User: The target is the multifunctional methyltransferase subunit TRM112 from Ustilaginomycotina, or possibly one domain of it: MSCDHVTAKLDGNLNFSGLELISKVELVISVTDTLPIMRLLTHNLLACHAKACASTSNNFPLQLENVQLEVAEVEIEEDFLRGLLPKVHWQALVSTARVLGDASLPESEPDVNDPMLDADLLKALHHVLLEIHVMEGQMRCPNCSRIFQIRNGIPNMLLAEHELPR

The starting minibinder is: MLELAIREAMRIAREEDAVVNIFMRYEDGTVIRAWVWRDKESGYFNIQIIIYDPDGNIVDVYYLQRQ

Here is the predicted structure of the unmutated complex.
Amino acid sequence: MSCDHVTAKLDGNLNFSGLELISKVELVISVTDTLPIMRLLTHNLLACHAKACASTSNNFPLQLENVQLEVAEVEIEEDFLRGLLPKVHWQALVSTARVLGDASLPESEPDVNDPMLDADLLKALHHVLLEIHVMEGQMRCPNCSRIFQIRNGIPNMLLAEHELPR
Amino acid sequence: MLELAIREAMRIAREEDAVVNIFMRYEDGTVIRAWVWRDKESGYFNIQIIIYDPDGNIVDVYYLQRQ
């Protein structure tokens, strides 16, 4: 079995075969100094993929515990936020934000196609998704209780060999 | 092609101890951006991938770890 550990939950079907058939136009590989420090957007995408969780949807959201947060300003891009809305697991985001002390998001999922989307809502979404960084702590699977550590803004999602799905 | 780009990025990330960006634009307008970096303690690679449709909307996001 390949040692690829799938840690994202946004799309349960990781299908690259269609993309492999399309002729590429441009490829650039470059080096950067910056790590992608864990944001609440990252948390919204993560689920437990241990063997015990292979056949359940109760492996999400991972429960943040004993976390140390850091807020860092990120330039707001409204078109990007509108594109993110349909991919966000809204109830998981709201409940997690409230546990962390941020109650600015509405309980019900906003309509991405509403041209009158409140500018204050977009600012709150931007802040919660993109500006709250999780620097230290742990995440607990609500199904199997597996702990995933967060250190220096990076979640450790590696599973031991005995935890891997066949 | 994306798999080959990820493997090359992993080689660079290991050799240069650096975060590696991948940008791919496909003929139909699909765009893929990826970040690859190595965790020094575990030796595993972290890979984050964002896929955009031809209109610029995000359609998929993946966070992978490989040995």
């Amino acid at each position: 079995m390949s040692c690829d550990h799938v840690t994202a939950k946004l799309d349960g079907n990781l299908n690259f075969s269609g993309l492999e058939l399309i002729s590429k136009v441009e490829l650039v590989i470059s080096v950067t100094d910056t790590l992608p420090i864990m944001r609440l957007l990252t948390h919204n995408l993560l689920a437990c993929h241990a063997k015990a969780c292979a056949s359940t949807s109760n492996n999400f959201p991972l429960q943040l515990e004993n976390v140390q947060l850091e807020v860092a300003e990120v330039e707001i891009e409204e078109d990007f936020l509108r594109g993110l809305l349909p991919k966000v697991h809204w109830q998981a985001l709201v409940s997690t934000a409230r546990v962390l002390g941020d109650a600015s998001l509405p309980e019900s999922e906003p309509d991405v196609n509403d041209p009158m989307l409140d500018a204050d809502l977009l600012k709150a979404l931007h802040h919660v998704l993109l500006e709250i960084h999780v620097m230290e702590g742990q995440m607990r699977c609500p199904n199997c209780s597996r702990i995933f550590q967060i250190r220096n803004g990076i979640p450790n999602m590696l599973l031991a060999e005995h935890e891997l799905p066949r | 092609m994306l798999e080959l780009a990820i493997r090359e990025a992993m080689r660079i990330a290991r050799e240069e101890d650096a975060v590696v960006n991948i940008f791919m634009r496909y003929e139909d307008g699909t765009v893929i951006r990826a970040w690859v970096w190595r965790d020094k303690e575990s030796g595993y690679f972290n890979i984050q991938i964002i896929i955009y449709d031809p209109d610029g909307n995000i359609v998929d996001v993946y966070y992978l770890q490989r040995q």

What is the site like?

Expert: It includes a target strand from V25 to T32, helical residues such as L45, F80 and L84, and a loop from R151 to L158. All structures and binding effects here are inferred by computation, not observed. The starting binder, our first parent sequence, has no reliable placement on the target.

User: What if the binder takes E to F at position 27, Y to K at 63 and L to Y at 64?

Expert: The old residues have no dependable contacts. Predicted binding is reduced, and the variant also lacks a reliable placement, leaving the cause unclear.

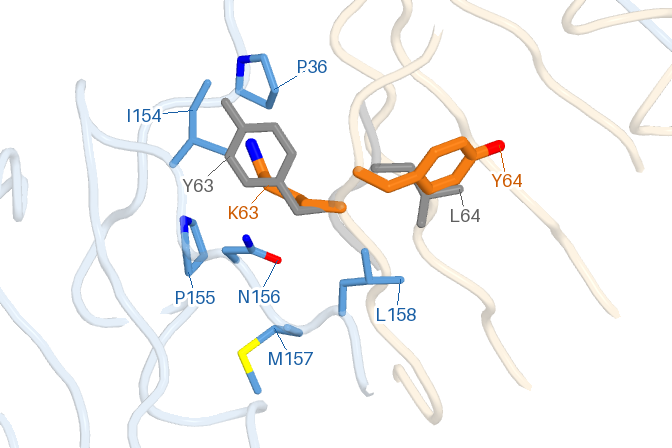
Y to K at position 63 and L to Y at 64 near target P36 and I154–L158, with old side chains gray, new ones orange and target residues blue. Each close-up shows one of several predicted models, with close polar atoms joined by dashes; the text counts only contacts that most of the models share.

User: How about L to N at position 2, R to N at 25 and Y to L at 62?

Expert: Again, no prior contacts can be assigned. Predicted binding is essentially unchanged, so the parent sequence stays. Binder N25 hydrogen-bonds to target E26, including backbone to backbone, but apparently to little effect.

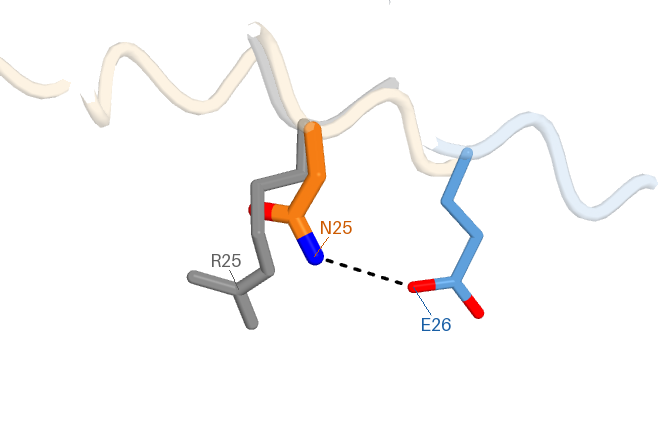
R to N at position 25, beside target E26.

User: And E to Q at position 16, R to F at 25 and Q to F at 67?

Expert: These have no known partners either. The combination is expected to hurt, and with no trustworthy pose, contacts cannot explain why.

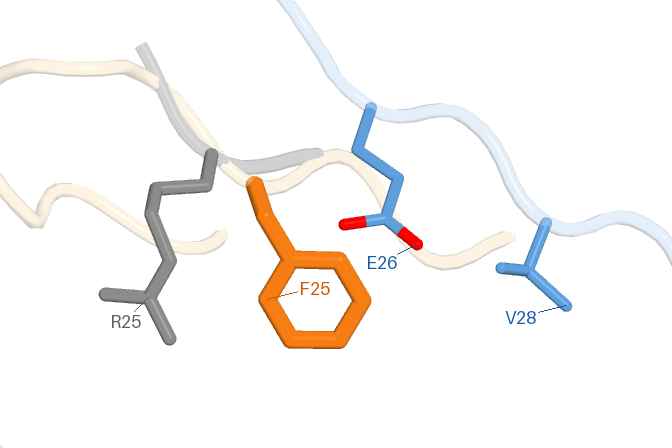
R to F at position 25, near target E26 and V28.

User: What about D to I at position 28, Y to W at 62 and Q to M at 67?

Expert: Their original contacts are undefined. The mutations are predicted to be harmless, though not worth keeping. Binder I28 meets target L19, W62 lies against target V6 and K9, and M67 grazes target S2, so new hydrophobic contact does not guarantee a gain.

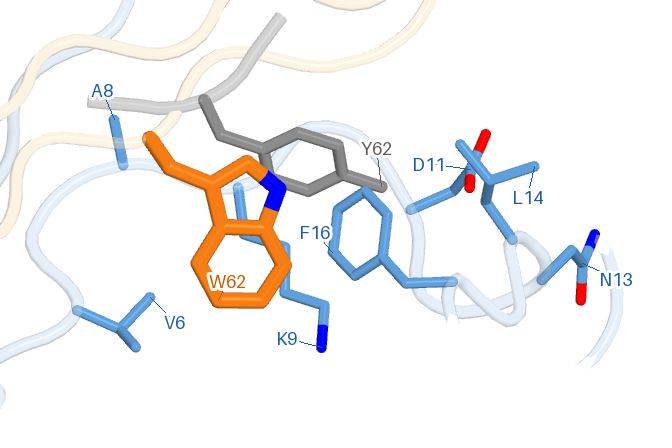
Y to W at position 62, near target V6 and K9.

User: What does M to L at position 1 do?

Expert: Binder M1 has no established partner. Computed binding stays level, the placement remains uncertain, and the mutation is dropped.

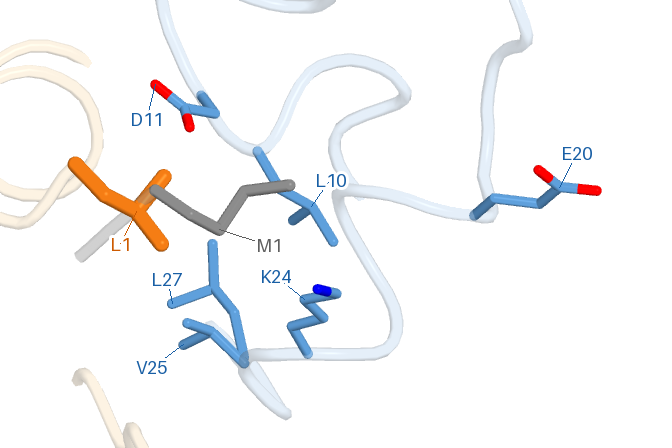
M to L at position 1, near target L10 and V25.

User: And M to E at position 1, E to S at 27 and Y to R at 63?

Expert: None starts with a defined contact. Computed binding goes down, again without a reliable pose. Both variants putting a positive charge at 63 fare worse, though other mutations accompany it.

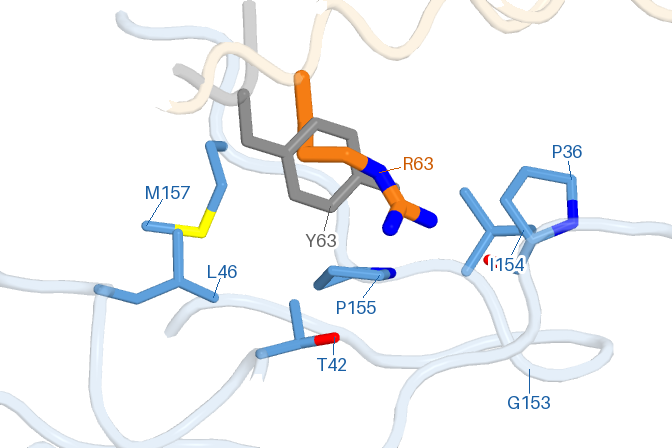
Y to R at position 63, near target T42, L46 and P155.

User: What about V to I at position 61?

Expert: Binder V61, on the fourth strand, has no assignable contacts. The mutation is predicted to stabilize the complex, giving a new parent sequence. I61 rests against target L45. Isoleucine keeps valine's strand-friendly branching and adds a carbon, which probably reaches this hydrophobic helix surface better.

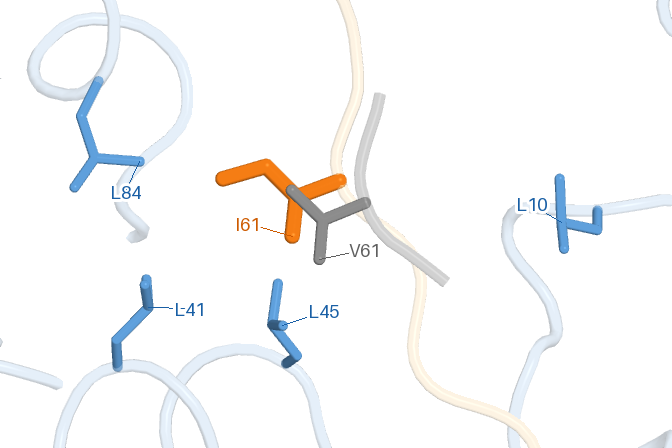
V to I at position 61, near target L41, L45 and L84.

User: How about V to A at position 20, Q to E at 48 and L to R at 64?

Expert: Binder V20 brushes target I29, S30 and V31, Q48 grazes target L45, and L64 leans on target L14. Predicted binding is improved, and all three are kept. A20 still brushes target I29 and S30, E48 forms a salt bridge with target R39, and R64 has no lasting partner. Elsewhere, binder A5 gains target L27 and N21 hydrogen-bonds to target T32, while L2 and V19 lose some packing. The fit may shift overall, and no single mutation can be credited.

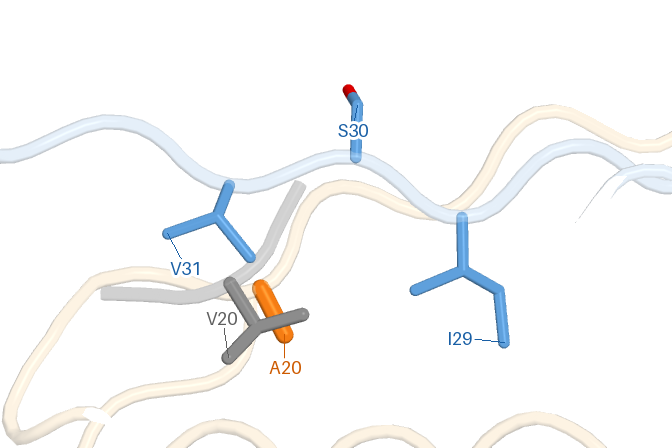
V to A at position 20, beside target I29, S30 and V31.

User: And M to I at position 24, V to A at 59 and R to M at 64?

Expert: Binder M24 touches target V25 and L27, V59 makes a backbone hydrogen bond to target K87, and R64 is free. Predicted binding hardly moves, so the parent sequence stands. I24 retains only target L27, which binder A5 loses. A59 keeps the bond, which needs no particular side chain, and M64 stays free.

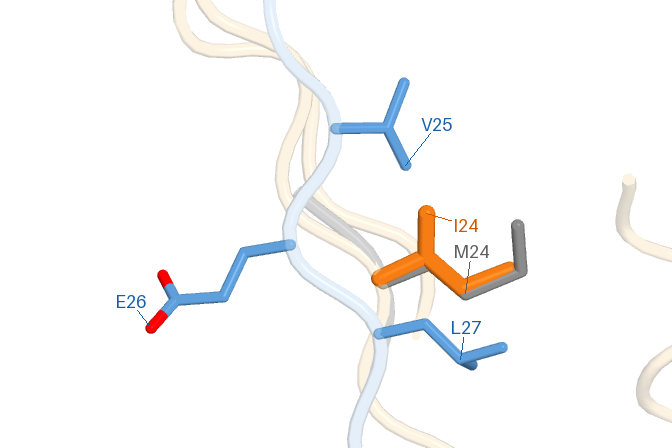
M to I at position 24, beside target V25, E26 and L27.

User: What about I to S at position 58, Y to V at 63 and Q to I at 65?

Expert: Binder I58 sits against target F80, G83 and L84, and Y63 against target T42 and P155. Q65 hydrogen-bonds to the backbone of target P155 and M157 and touches target M157 and L158. This variant is predicted to be very harmful and has no reliable placement. Serine offers little hydrophobic surface, valine lacks the ring, and isoleucine's side chain cannot hydrogen-bond; any of these could be responsible.

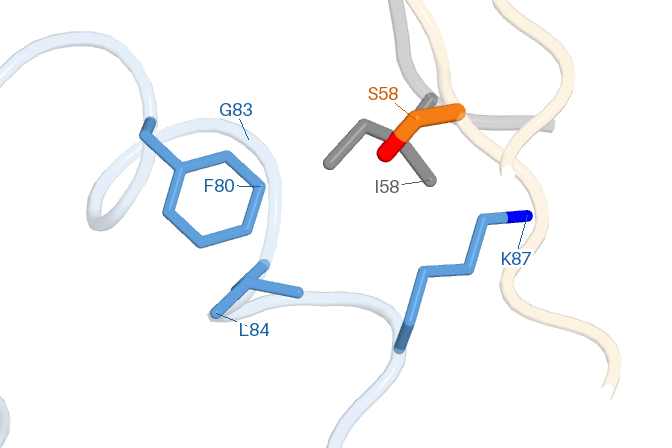
I to S at position 58, near target F80, G83, L84 and K87.

User: How about E to K at position 16 and E to N at 48?

Expert: Binder E16, on the helix, has no persistent contact, while E48 pairs with target R39. Computed binding goes up, and both are adopted. K16 grazes target V31 and N48 has no partner, so that salt bridge seems dispensable. A positive charge may suit nearby target D4, though the mutations are not separated.

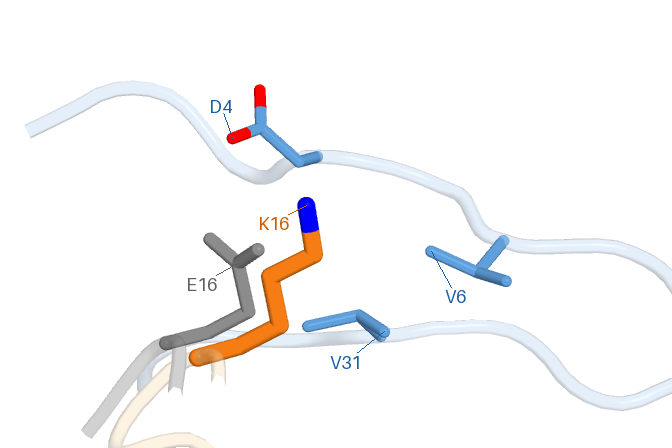
E to K at position 16, near target D4, V6 and V31.

User: And F to H at position 23, V to A at 59 and R to E at 64?

Expert: Binder F23 pairs its backbone with target V28, V59 bonds to target K87, and R64 is unengaged. The set is expected neither to help nor hurt, and is left behind. Both backbone bonds survive and E64 stays unengaged, which may explain the tolerance.

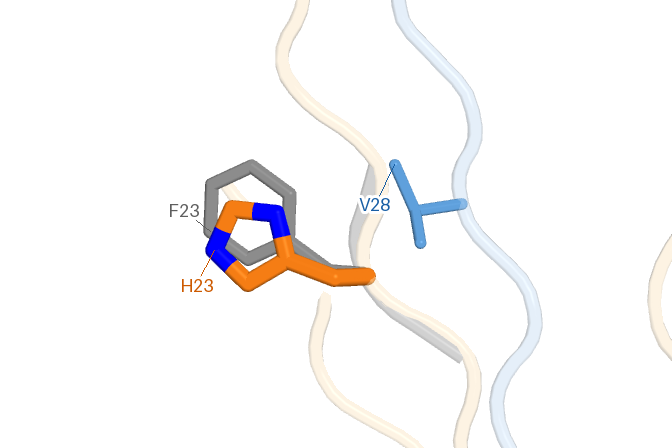
F to H at position 23, beside target V28.

User: What about M to I at position 24, W to E at 35 and D to N at 55?

Expert: Binder M24 contacts target V25 and L27; W35 and D55 have no regular partners. This is expected to help and becomes the parent sequence. I24 keeps target L27, E35 skims target P36, and N55 remains free. Binder I61 gains target K87, while V19 loses target P36. These small shifts offer no clear explanation, and I24 also appears in an earlier neutral variant.

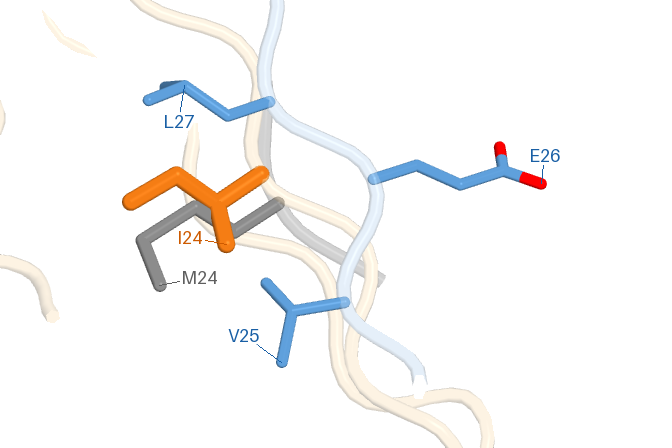
M to I at position 24, with target V25, E26 and L27.

User: How about A to S at position 18, N to A at 21 and Y to H at 26?

Expert: Binder A18 lightly touches target V31 and T32, N21 hydrogen-bonds to target S30 and T32, and Y26 lies against target V25. The variant is predicted to destabilize the complex. S18 gains a hydrogen bond to target D33, but A21 keeps only backbone pairing with target S30, and H26 merely grazes target K24 and V25. The losses plausibly outweigh the gain.

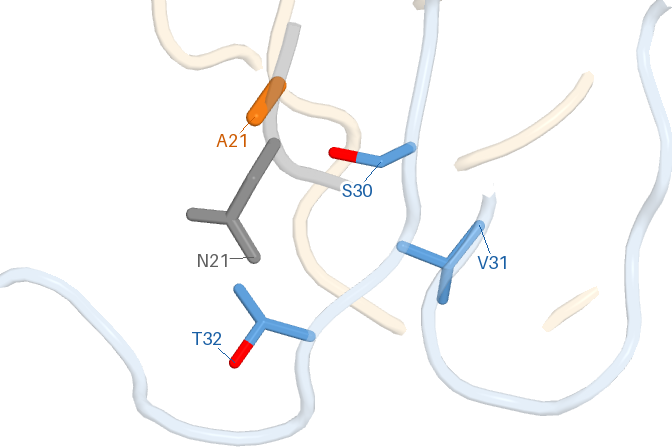
N to A at position 21, beside target S30, V31 and T32.

User: And L to M at position 4, S to T at 42 and V to A at 59?

Expert: Of these, only binder V59 holds a contact, its backbone bond to target K87. The trio is predicted to be helpful and is carried forward. A59 preserves that bond, T42 brushes target N156, and M4 is free. The contacts reveal little about why.

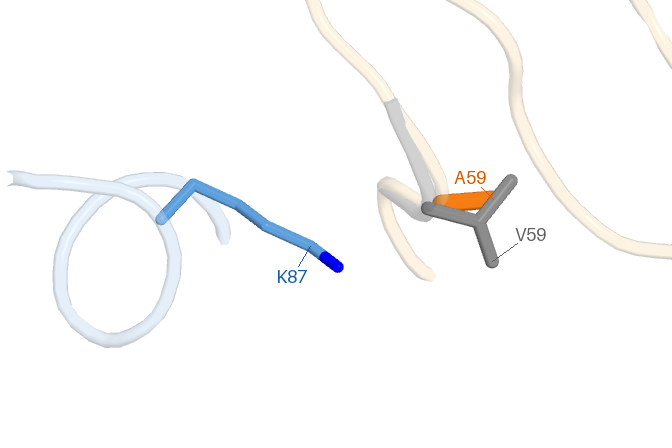
V to A at position 59, beside target K87.

User: What about K to V at position 16 and V to H at 19?

Expert: Binder K16 now forms a salt bridge with target D4 and touches target V31. V19 pairs its backbone with target T32 and contacts target L35. Predicted binding is sharply reduced, with no dependable pose left. Valine cannot make the salt bridge, and polar histidine may fit poorly against target L35; either or both could matter.

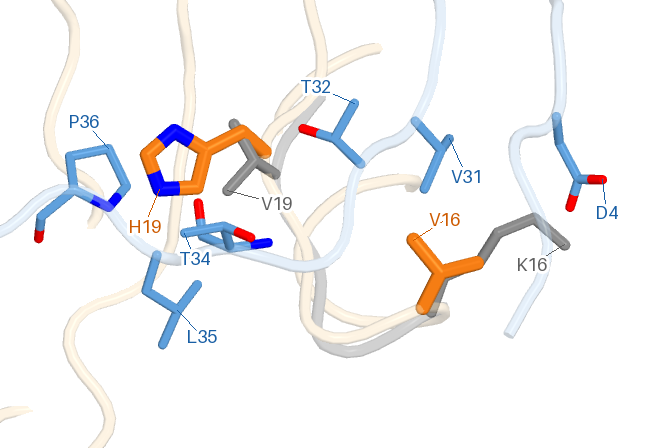
K to V at position 16 and V to H at 19, near target D4, V31, T32 and L35.

User: And R to Q at position 25, Y to F at 44 and I to L at 58?

Expert: Binder R25 has backbone pairing and a salt bridge with target E26, Y44 touches target L158, and I58 covers target F80, G83 and L84. Predicted binding is about the same, so the parent sequence remains. Q25 loses the salt bridge but pairs with the backbone of target V25 and E26, F44 adds target N156, and L58 covers the same patch. With contacts also shifting at binder M1, L2 and I61, gains and losses may cancel.

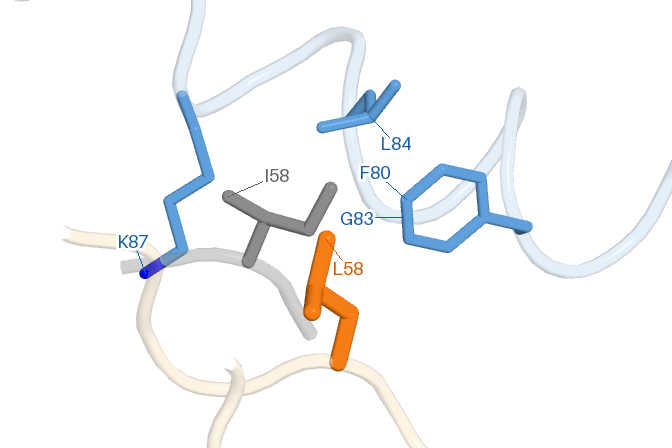
I to L at position 58, near target F80, G83, L84 and K87.

User: Which design comes out best?

Expert: The variant that adds M4, T42 and A59, with a confidently modelled interface and far better predicted binding than the start: MLEMAIREAMRIAREKDAVANIFIRYEDGTVIRAEVWRDKETGYFNINIIIYDPNGNIADIYYRQRQ

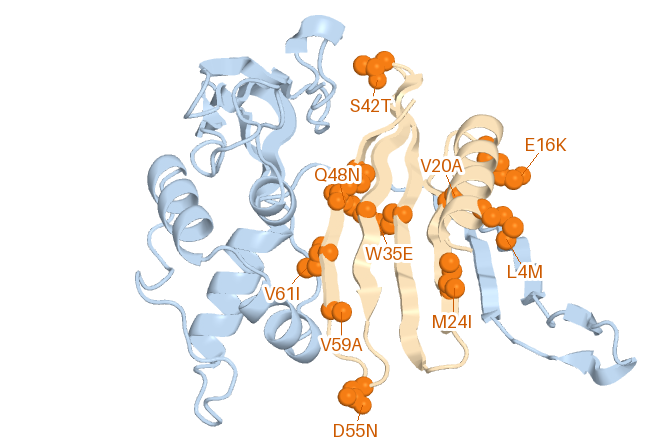
The final complex, with the target pale blue, the binder pale orange and side chains that differ from the start as orange spheres.

User: What does this target want from a binder?

Expert: The predictions favor a strand pairing binder positions 19, 21, 23 and 25 with target T32, S30, V28 and E26. Around it, they favor lysine at 16 for target D4, a hydrophobic residue at 19 for target L35, asparagine's hydrogen bonds at 21, and tyrosine at 26 against target V25.

Across the binder's sheet, they favor isoleucine at 61 against target L45, the only gain traced to a single mutation. Isoleucine or leucine at 58 suits target F80 and L84, while tyrosine at 63 and glutamine at 65 engage the target loop around P155.

Salt bridges from binder positions 25 and 48 appear optional, and 64 seems tolerant. The predictions argue against polar replacements at 19 and 58, losing the ring at 63, and removing the polar side chains at 16, 21 and 65, although each warning rests on mutations made in combination.